# Nanobody substitutions at the surface of a DUF3168 protein

The site on this DUF3168 domain-containing protein poses a largely polar problem. Its loops and strands expose charged side chains and backbone groups, with few hydrophobic residues among them, and a binder must compensate for the water it displaces.

Target sequence: MPSTIDPVSLIVSWLTEHPVDRMSVSTTVPADRDPPFTTVRRTGGQLGLLHDTPLLTVRVWHVSEAEAMEAGRRTLDVLRRMSVEHPAVHSLDVLSLYTDRDPDTGRWYAELNLQVGLAPTLPELY

Starting nanobody: EVQLVESGGGVVQPGGSLRLSCVASRIPLAYSTTAWYRQTPGNQRDWLATIFSSGSTSYADSVKGRFTVSRDNAKNTVYLQMNSLRPEDTALYYCRDLFKDYWGQGTLVTVSS

Co-folded model of the target and the binder:
């Protein structure tokens, strides 16, 4: 069976290998520590047979708005390198970057919304 | 078992001040994140302020500039200093430990002339 690249794992691995401010990267908000940390989740996108264009949300969490934005801009710079340096990534479009605050806990984050064009995986059944 | 106990509520006139306390047992607040909330009848709890383990703070817009959260590690206590109180601040006030999701029982603040 052909394996499909998981775009969330791809982004998590990339950010882990190119850390911003020693942040850990995960798919869920850690329950047992404060920011800074980064979370990645898939929020949409088309699933094609040969092309996948996932929509991903990267939240860069911090204790203040200013620190979240600064870490968010650095994270954006690291992510933009993927389209040049990562063979599985054809394109990476940044759709938005903004700060917001979790209204339940007061934790700040910079939210990056990305559309990622993944390289096709050719089937060997040809 | 972990317990959080709020105190310091009472009746105060508009423009007055109160200091609320949240005392914890079996959890060191210096290594946790504590937040304050308030609730009026029939409504959800509203977040007010957070003090992170680092000592950094965050405030809801409705109380910023009037309320200050602080921590005394030696007493294992988090405080909410409330100044310039208004009748709309009348509520039941709770503290919460965000790491373990424990809540206190609440302390009542009434602001009336």
């Amino acid at each position: 069976m052909p394996s499909t690249i998981d775009p969330v794992s791809l982004i998590v691995s990339w950010l882990t290998e190119h850390p911003v401010d020693r942040m850990s990267v995960s798919t869920t908000v850690p329950a047992d520590r404060d920011p800074p940390f980064t979370t990645v989740r898939r929020t949409g996108g088309q699933l094609g047979l040969l092309h996948d264009t996932p929509l991903l949300t990267v939240r860069v969490w911090h204790v203040s708005e200013a620190e979240a934005m600064e870490a968010g801009r650095r994270t954006l710079d690291v992510l933009r390198r993927m389209s040049v340096e990562h063979p599985a990534v054809h394109s990476l479009d940044v759709l938005s970057l903004y700060t917001d605050r979790d209204p339940d806990t007061g934790r700040w984050y910079a939210e990056l919304n990305l559309q990622v064009g993944l390289a096709p995986t050719l089937p060997e059944l040809y | 078992e972990v317990q959080l106990v709020e105190s310091g509520g009472g009746v105060v006139q508009p423009g007055g001040s109160l200091r609320l306390s949240c005392v914890a047992s079996r959890i060191p607040l210096a290594y946790s994140t504590t937040a304050w909330y308030r609730q009026t009848p029939g409504n959800q709890r509203d977040w007010l302020a957070t003090i992170f383990s680092s000592g950094s703070t965050s405030y809801a817009d409705s109380v910023k500039g009037r309320f200050t959260v602080s921590r005394d590690n030696a007493k294992n206590t988090v405080y909410l200093q409330m100044n310039s109180l208004r009748p709309e601040d009348t509520a039941l006030y709770y503290c919460r430990d965000l790491f373990k999701d424990y809540w206190g029982q609440g302390t009542l603040v009434t602001v009336s002339s």

Numbering runs sequentially along each chain and follows no antibody scheme. All structures and binding effects described here come from computational prediction, not laboratory measurement.

At the start, the nanobody meets the target's D32–D34 loop, V63 and the R101–R107 segment. Each step makes substitutions in the baseline, meaning the best binder so far, and is compared with it.

## 1. S53N, R96S and F99V

Predicted affinity with S53N, R96S and F99V falls far below the baseline. In the baseline, S53 of CDR2 hydrogen-bonds to target D34, while in CDR3, R96 forms a salt bridge with target D104 and F99 lies against target D32–D34. The variant cannot be placed reliably, and no single substitution can be blamed.

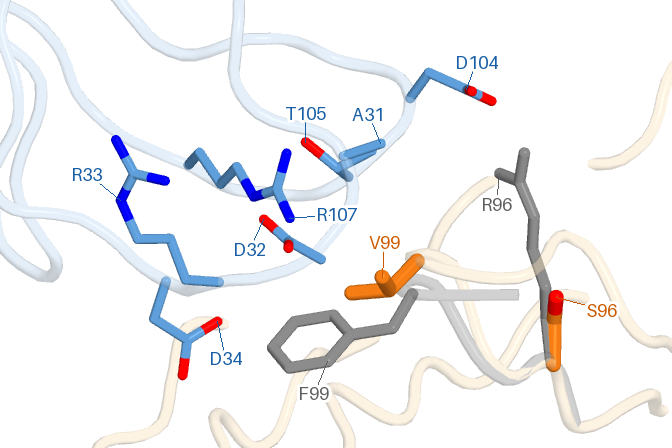
F99V and R96S are overlaid on the baseline pose near target D32–D34 and D104, with old side chains gray, new ones orange and target residues blue. Throughout, dashed lines are the polar contacts of just the one model drawn; a bond that most other predictions lack is treated as absent in the text.

## 2. F52N, S58L and Y59D

Compared with the baseline, the binder carrying F52N, S58L and Y59D shows a large loss of predicted affinity. In the unaltered CDR2, F52 rests against target D34, V63 and R107, S58 hydrogen-bonds to the target G106 backbone, and the Y59 backbone bonds to target R101. Removing the F52 ring may cost packing, but the variant's position is too uncertain to confirm this.

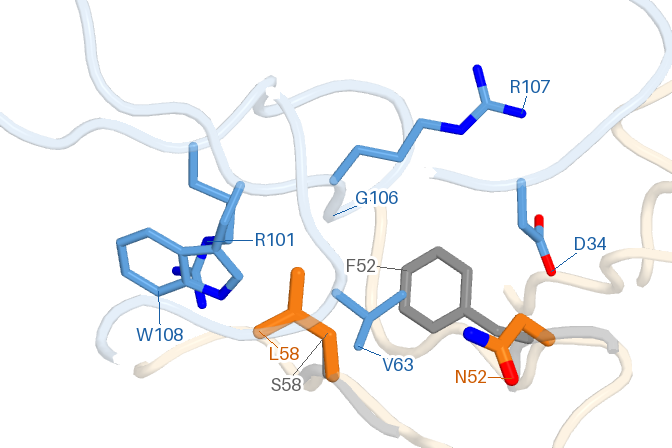
F52N and S58L are overlaid on the baseline pose near target D34, V63, G106 and R107.

## 3. S58E

With S58E, the binder is predicted to grip the target far worse. The small serine fits against target G106 and bonds to its backbone. Glutamate is longer, charged and unable to donate a hydrogen bond, which may explain why no dependable complex emerges.

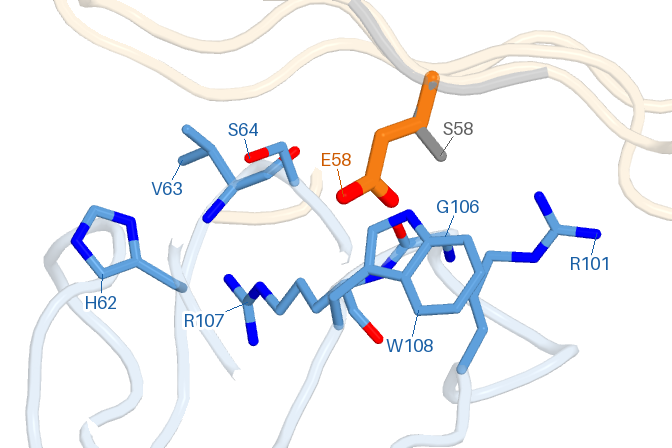
S58E is overlaid on the baseline pose near target V63, R101, G106 and W108.

## 4. T33S

The modeled substitution is T33S, in CDR1, and it appears to leave binding essentially unaffected. Both threonine and serine hydrogen-bond to target D34, suggesting that the threonine methyl group adds little here. The baseline keeps T33.

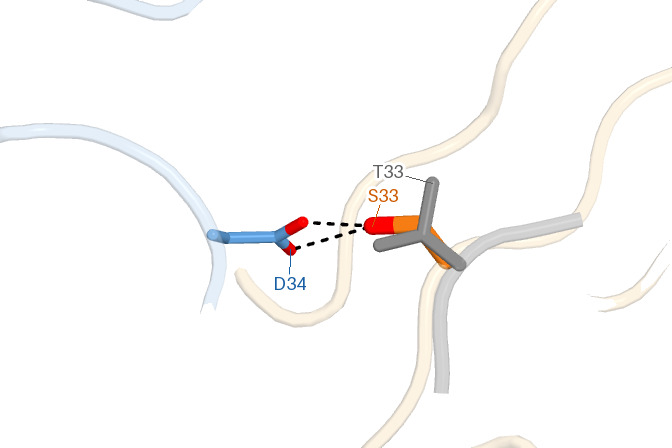
T33S is shown beside target D34.

## 5. P28D, S58T and F99L

Predicted affinity declines steeply with P28D, S58T and F99L. P28 in CDR1 has no persistent target contact, whereas S58 meets target G106 and F99 covers the target's D32–D34 loop. Threonine keeps a hydroxyl and leucine stays hydrophobic, yet the variant has no reliable placement. Altered shape at either contact, or a change in CDR1 conformation, could be responsible.

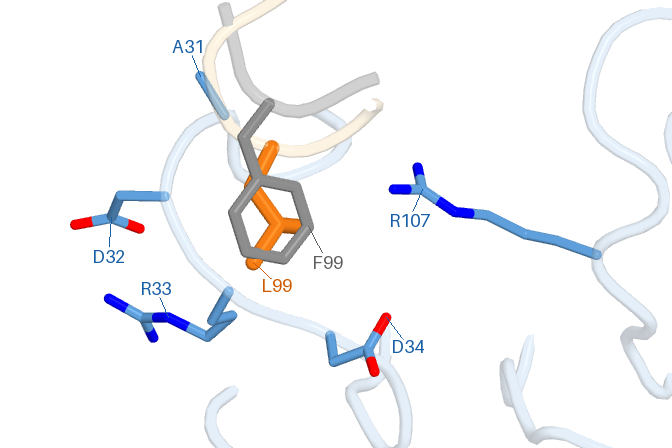
F99L is shown with target A31–D34 and R107.

## 6. T50S

Relative to the baseline, the binder carrying T50S shows a loss of computed affinity. T50 in CDR2 hydrogen-bonds to the backbone of target T105. Serine could in principle do the same, but its contacts are unresolved. The threonine methyl may help orient the hydroxyl or support neighboring side chains.

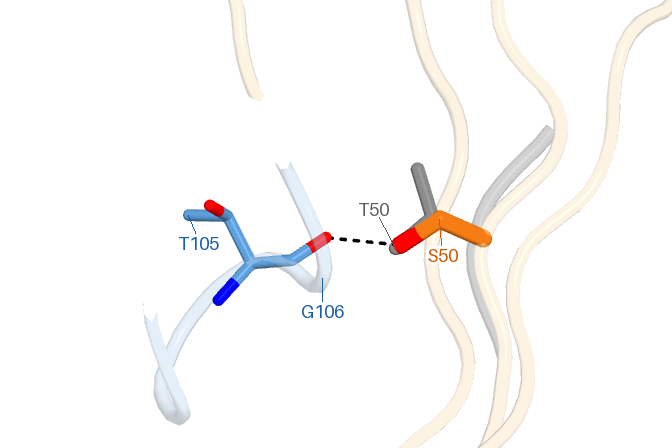
T50S is shown beside target T105 and G106.

## 7. T57N, Y59N and L98G

With T57N, Y59N and L98G, the binder is expected to hold the target much more weakly. Beforehand, T57 only grazes target V63, Y59 bonds through its backbone to target R101, and L98 in CDR3 leans on target T105. Glycine removes the leucine side chain and may loosen CDR3, although the uncertain complex leaves the cause open.

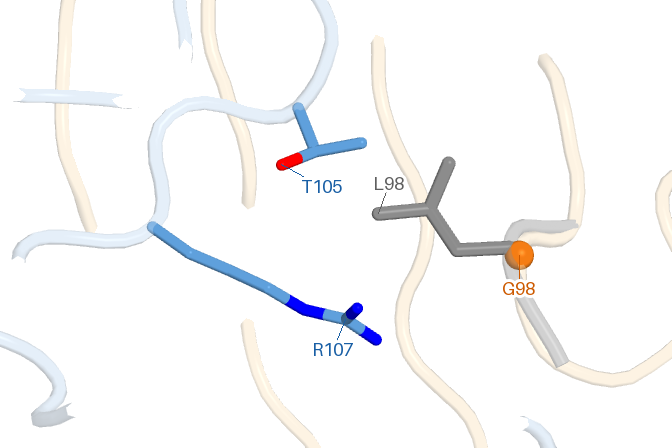
L98G is overlaid on the baseline pose near target T105 and R107.

## 8. S53T

The modeled change is S53T, and it appears to enhance binding. Like serine, threonine hydrogen-bonds to target D34 through both backbone and side chain, so the contacts do not explain the gain. Its branched side chain may hold the hydroxyl more steadily in a bonding orientation. S53T enters the baseline.

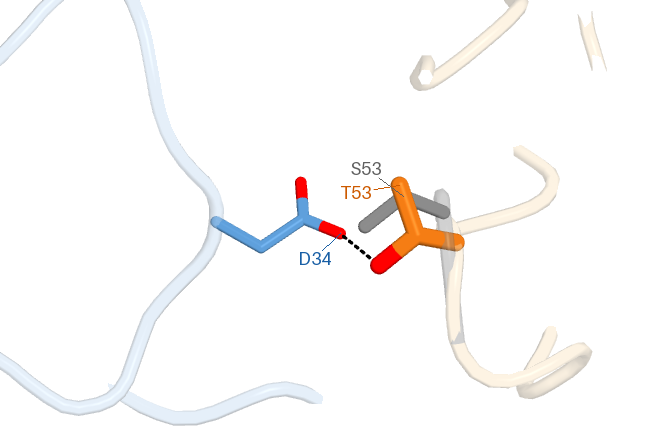
S53T is shown beside target D34.

## 9. S58A

Predicted affinity with S58A declines from the new baseline. Alanine still touches target G106 but lacks the hydroxyl that bonds to its backbone. This suggests that the hydrogen bond contributes and that small size alone is insufficient.

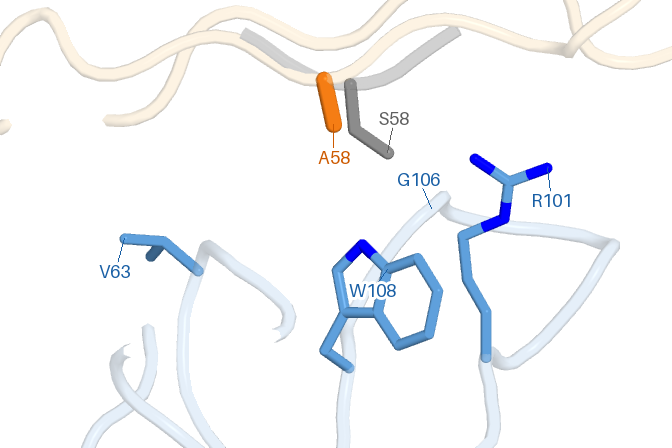
S58A is shown with target V63, R101, G106 and W108.

## 10. F52L, T53P and S58R

Against the baseline, the binder carrying F52L, T53P and S58R shows a large loss of predicted affinity. Leucine replaces the ring lying against target D34, V63 and R107. Proline has neither a hydroxyl nor a backbone NH to offer target D34, and arginine puts a long, charged chain where serine meets target G106. Any of these could account for the lack of a well-defined complex.

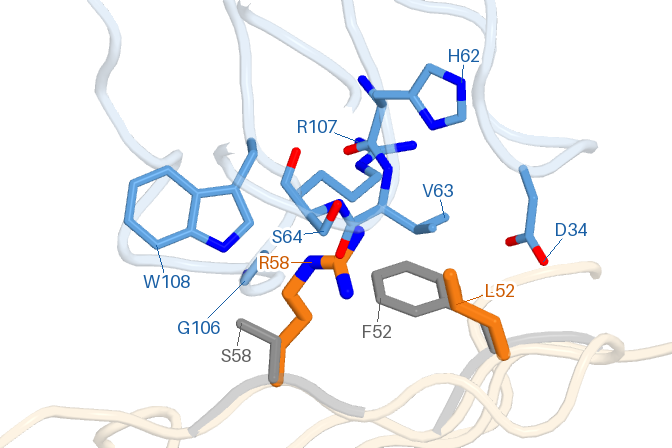
F52L and S58R are overlaid on the baseline pose near target D34, V63, G106 and R107.

## 11. R96H

With R96H, the binder's modeled grip is far worse. Arginine pairs with the carboxylate of target D104, whereas histidine is shorter and mostly uncharged at neutral pH. Loss of the salt bridge is a likely cause, though the variant's contacts cannot be established.

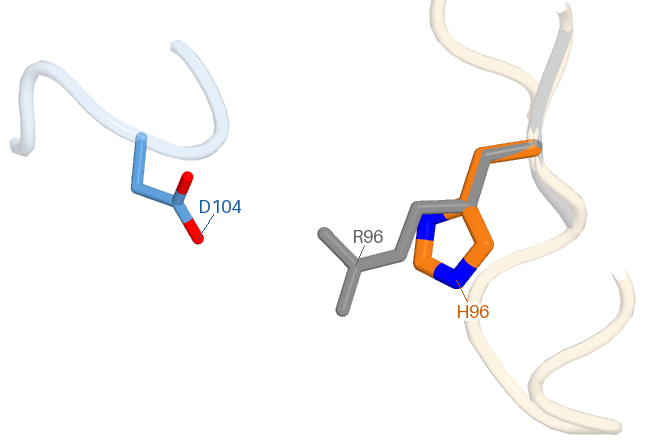
R96H is overlaid on the baseline pose near target D104.

## 12. L98A

L98A is modeled here, and it appears to impair binding severely. Leucine reaches target T105, while the alanine variant finds no convincing position on the target. A lone methyl group is probably too short to supply that packing. Truncation here could also be enough to explain step 7.

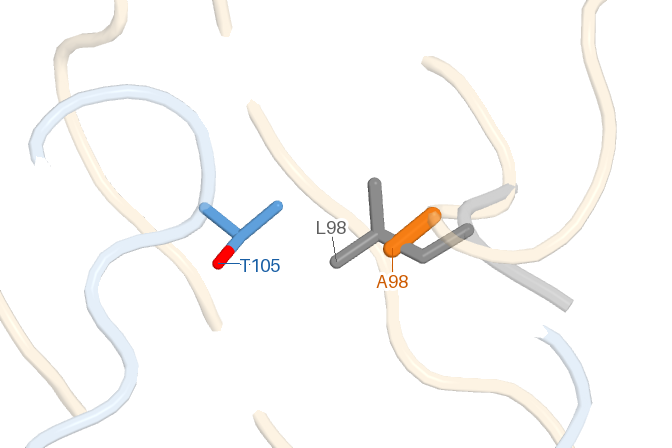
L98A is overlaid on the baseline pose near target T105.

## 13. Y59F

Predicted affinity with Y59F shows no real departure from the baseline. The hydrogen bond to target R101 comes from the binder's backbone and survives the substitution, so the tyrosine hydroxyl seems dispensable. The baseline retains Y59.

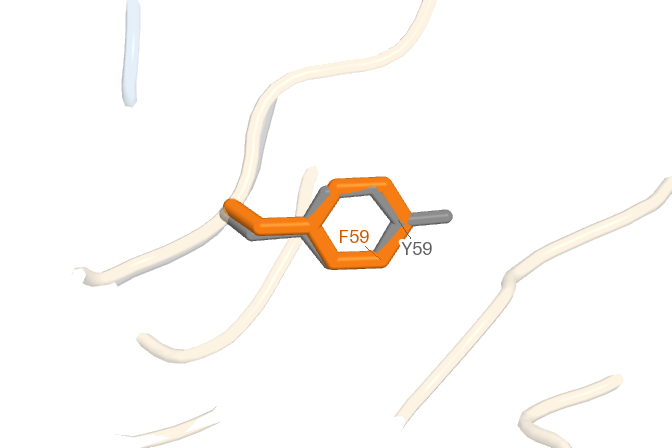
Y59F is shown with no target residue near enough to draw.

## 14. S58P

Compared with the baseline, the binder carrying S58P loses predicted affinity. Proline stays against target G106 without hydrogen-bonding to it, and binder framework residue W47 loses a contact that it makes with target P103 in the baseline. As with alanine, the missing hydrogen bond is a plausible cause.

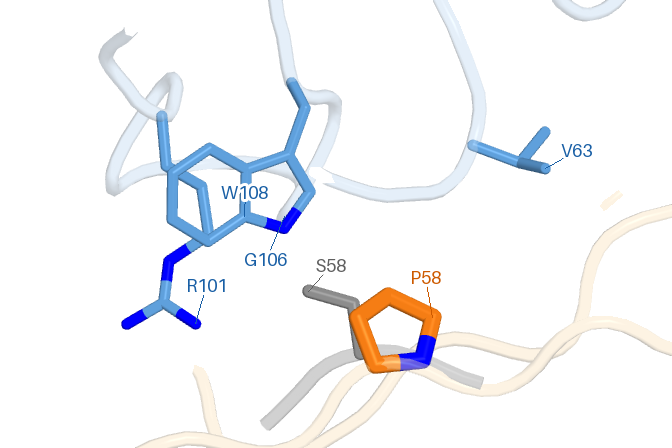
S58P is shown with target V63, R101, G106 and W108.

## 15. S58W

With S58W, the binder is predicted to grip the target much less well. Serine's close, hydrogen-bonded approach to target G106 gives way to a complex with no trustworthy geometry. The indole ring is probably too bulky for this space.

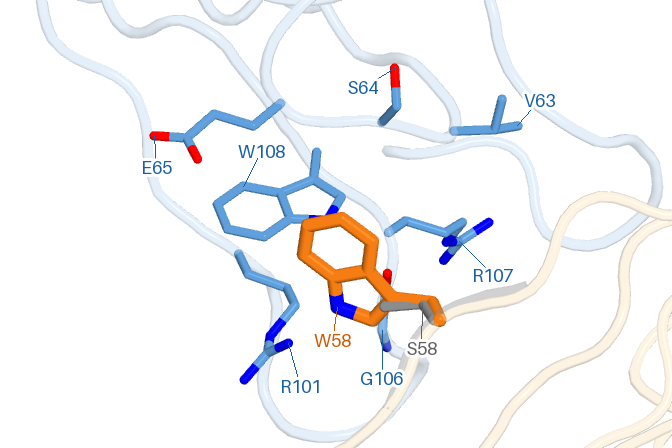
S58W is overlaid on the baseline pose near target V63, R101, G106 and W108.

## 16. S58V

The modeled substitution is S58V, and it appears to impair binding. Valine keeps contact with target G106 but loses the hydrogen bond. Binder W47 gains a hydrogen bond to the target T105 backbone and loses contact with target P103. That exchange apparently does not compensate for a nonpolar side chain at position 58.

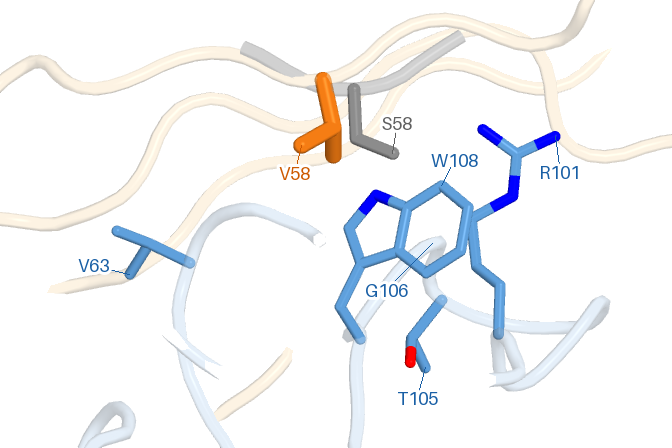
S58V is shown with target V63, R101, T105, G106 and W108.

## 17. R96I

Computed affinity with R96I drops far below the baseline. Isoleucine cannot replace arginine's salt bridge to target D104, and the variant's placement is uncertain. Together with R96H, this points to a need for positive charge, reach or both.

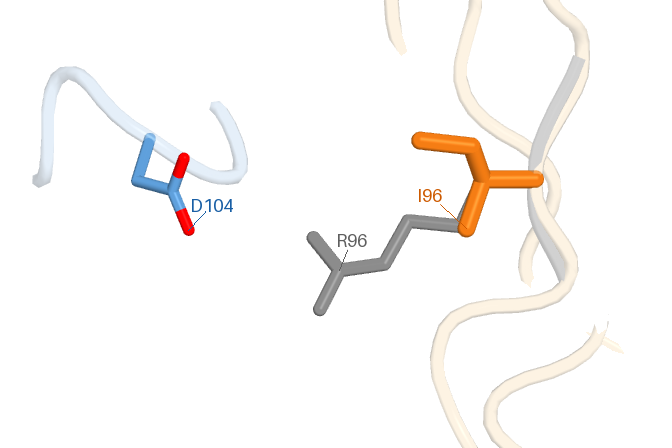
R96I is overlaid on the baseline pose near target D104.

## 18. Y31L, T57I and S58N

Relative to the baseline, the binder carrying Y31L, T57I and S58N shows a gain in predicted affinity. Positions 31 in CDR1 and 57 in CDR2 make no persistent target contact before or after. Where S58 bonds to the backbone of target G106, N58 bonds to the backbones of both V63 and G106. Binder W47 loses contact with target P103, as does binder S56 with target V63.

The compact amide, able to donate and accept hydrogen bonds, may help by bridging these target segments. S58N is not tested alone, however, so the gain belongs to the combination. All three substitutions enter the baseline.

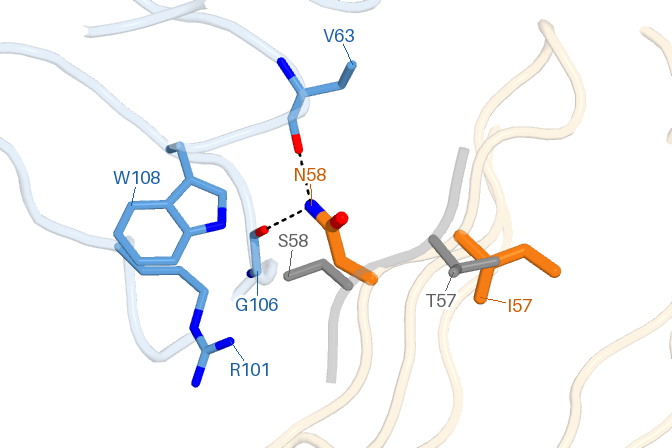
S58N and T57I are shown with target V63, R101, G106 and W108.

## 19. F52I, Y59F and L98G

With F52I, Y59F and L98G, the binder's predicted grip is far weaker. Isoleucine replaces the ring against target D34, V63 and R107, and glycine removes the side chain against target T105. No reliable complex results. Y59F alone keeps its bond to target R101 and is neutral in step 13, so the other two are likelier causes, with step 12 casting suspicion on L98G. The baseline stands.

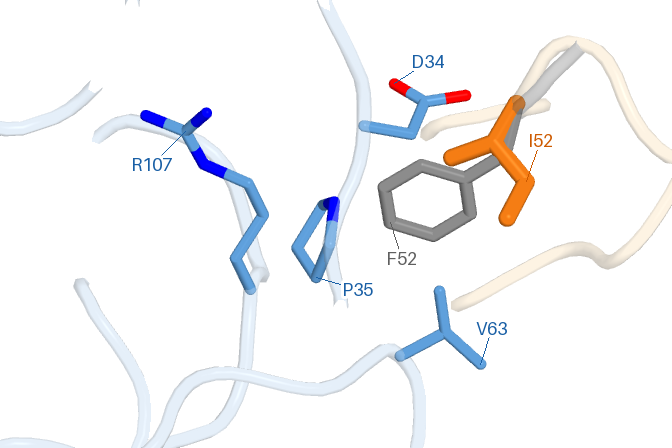
F52I is overlaid on the baseline pose near target D34, P35, V63 and R107.

## Final design and target preferences

The best design is that of step 18, carrying Y31L, S53T, T57I and S58N. It is predicted to bind far better than the starting nanobody, with moderate confidence in the modeled interface.

Final sequence: EVQLVESGGGVVQPGGSLRLSCVASRIPLALSTTAWYRQTPGNQRDWLATIFTSGSINYADSVKGRFTVSRDNAKNTVYLQMNSLRPEDTALYYCRDLFKDYWGQGTLVTVSS

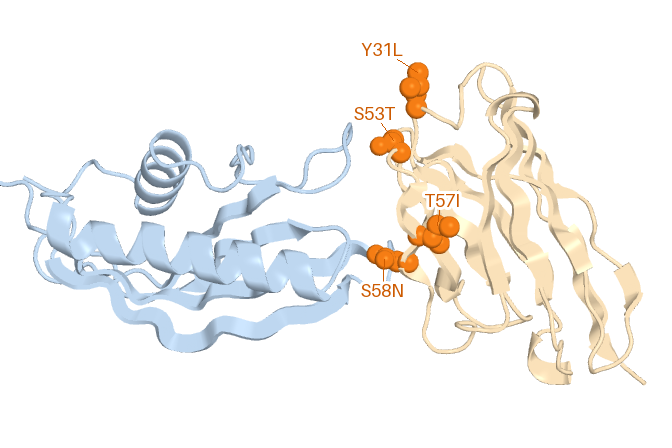
The final complex is shown with the target pale blue, the binder pale orange and side chains that differ from the start as orange spheres.

Around target D34, the predictions favor small hydroxyl-bearing binder residues: threonine or serine at 33, and threonine over serine at 53. At target D104 and T105, they favor arginine at 96 for the salt bridge, the nonpolar bulk of leucine at 98, and threonine at 50. Binder position 58 appears to need a compact hydrogen-bonding side chain for the target G106 backbone, either serine or, in the best combination, asparagine.

The binder's F52 and F99 rings supply packing, and every variant replacing them fares far worse in prediction, though always alongside other substitutions. Position 59 bonds through its backbone and accepts tyrosine or phenylalanine. Framework residues Y37, W47 and D61 also meet the target's R101–G106 stretch but remain untested. The predictions argue against shortening binder residues 50 or 98, removing the charge at 96, or placing a nonpolar, bulky or acidic side chain at 58.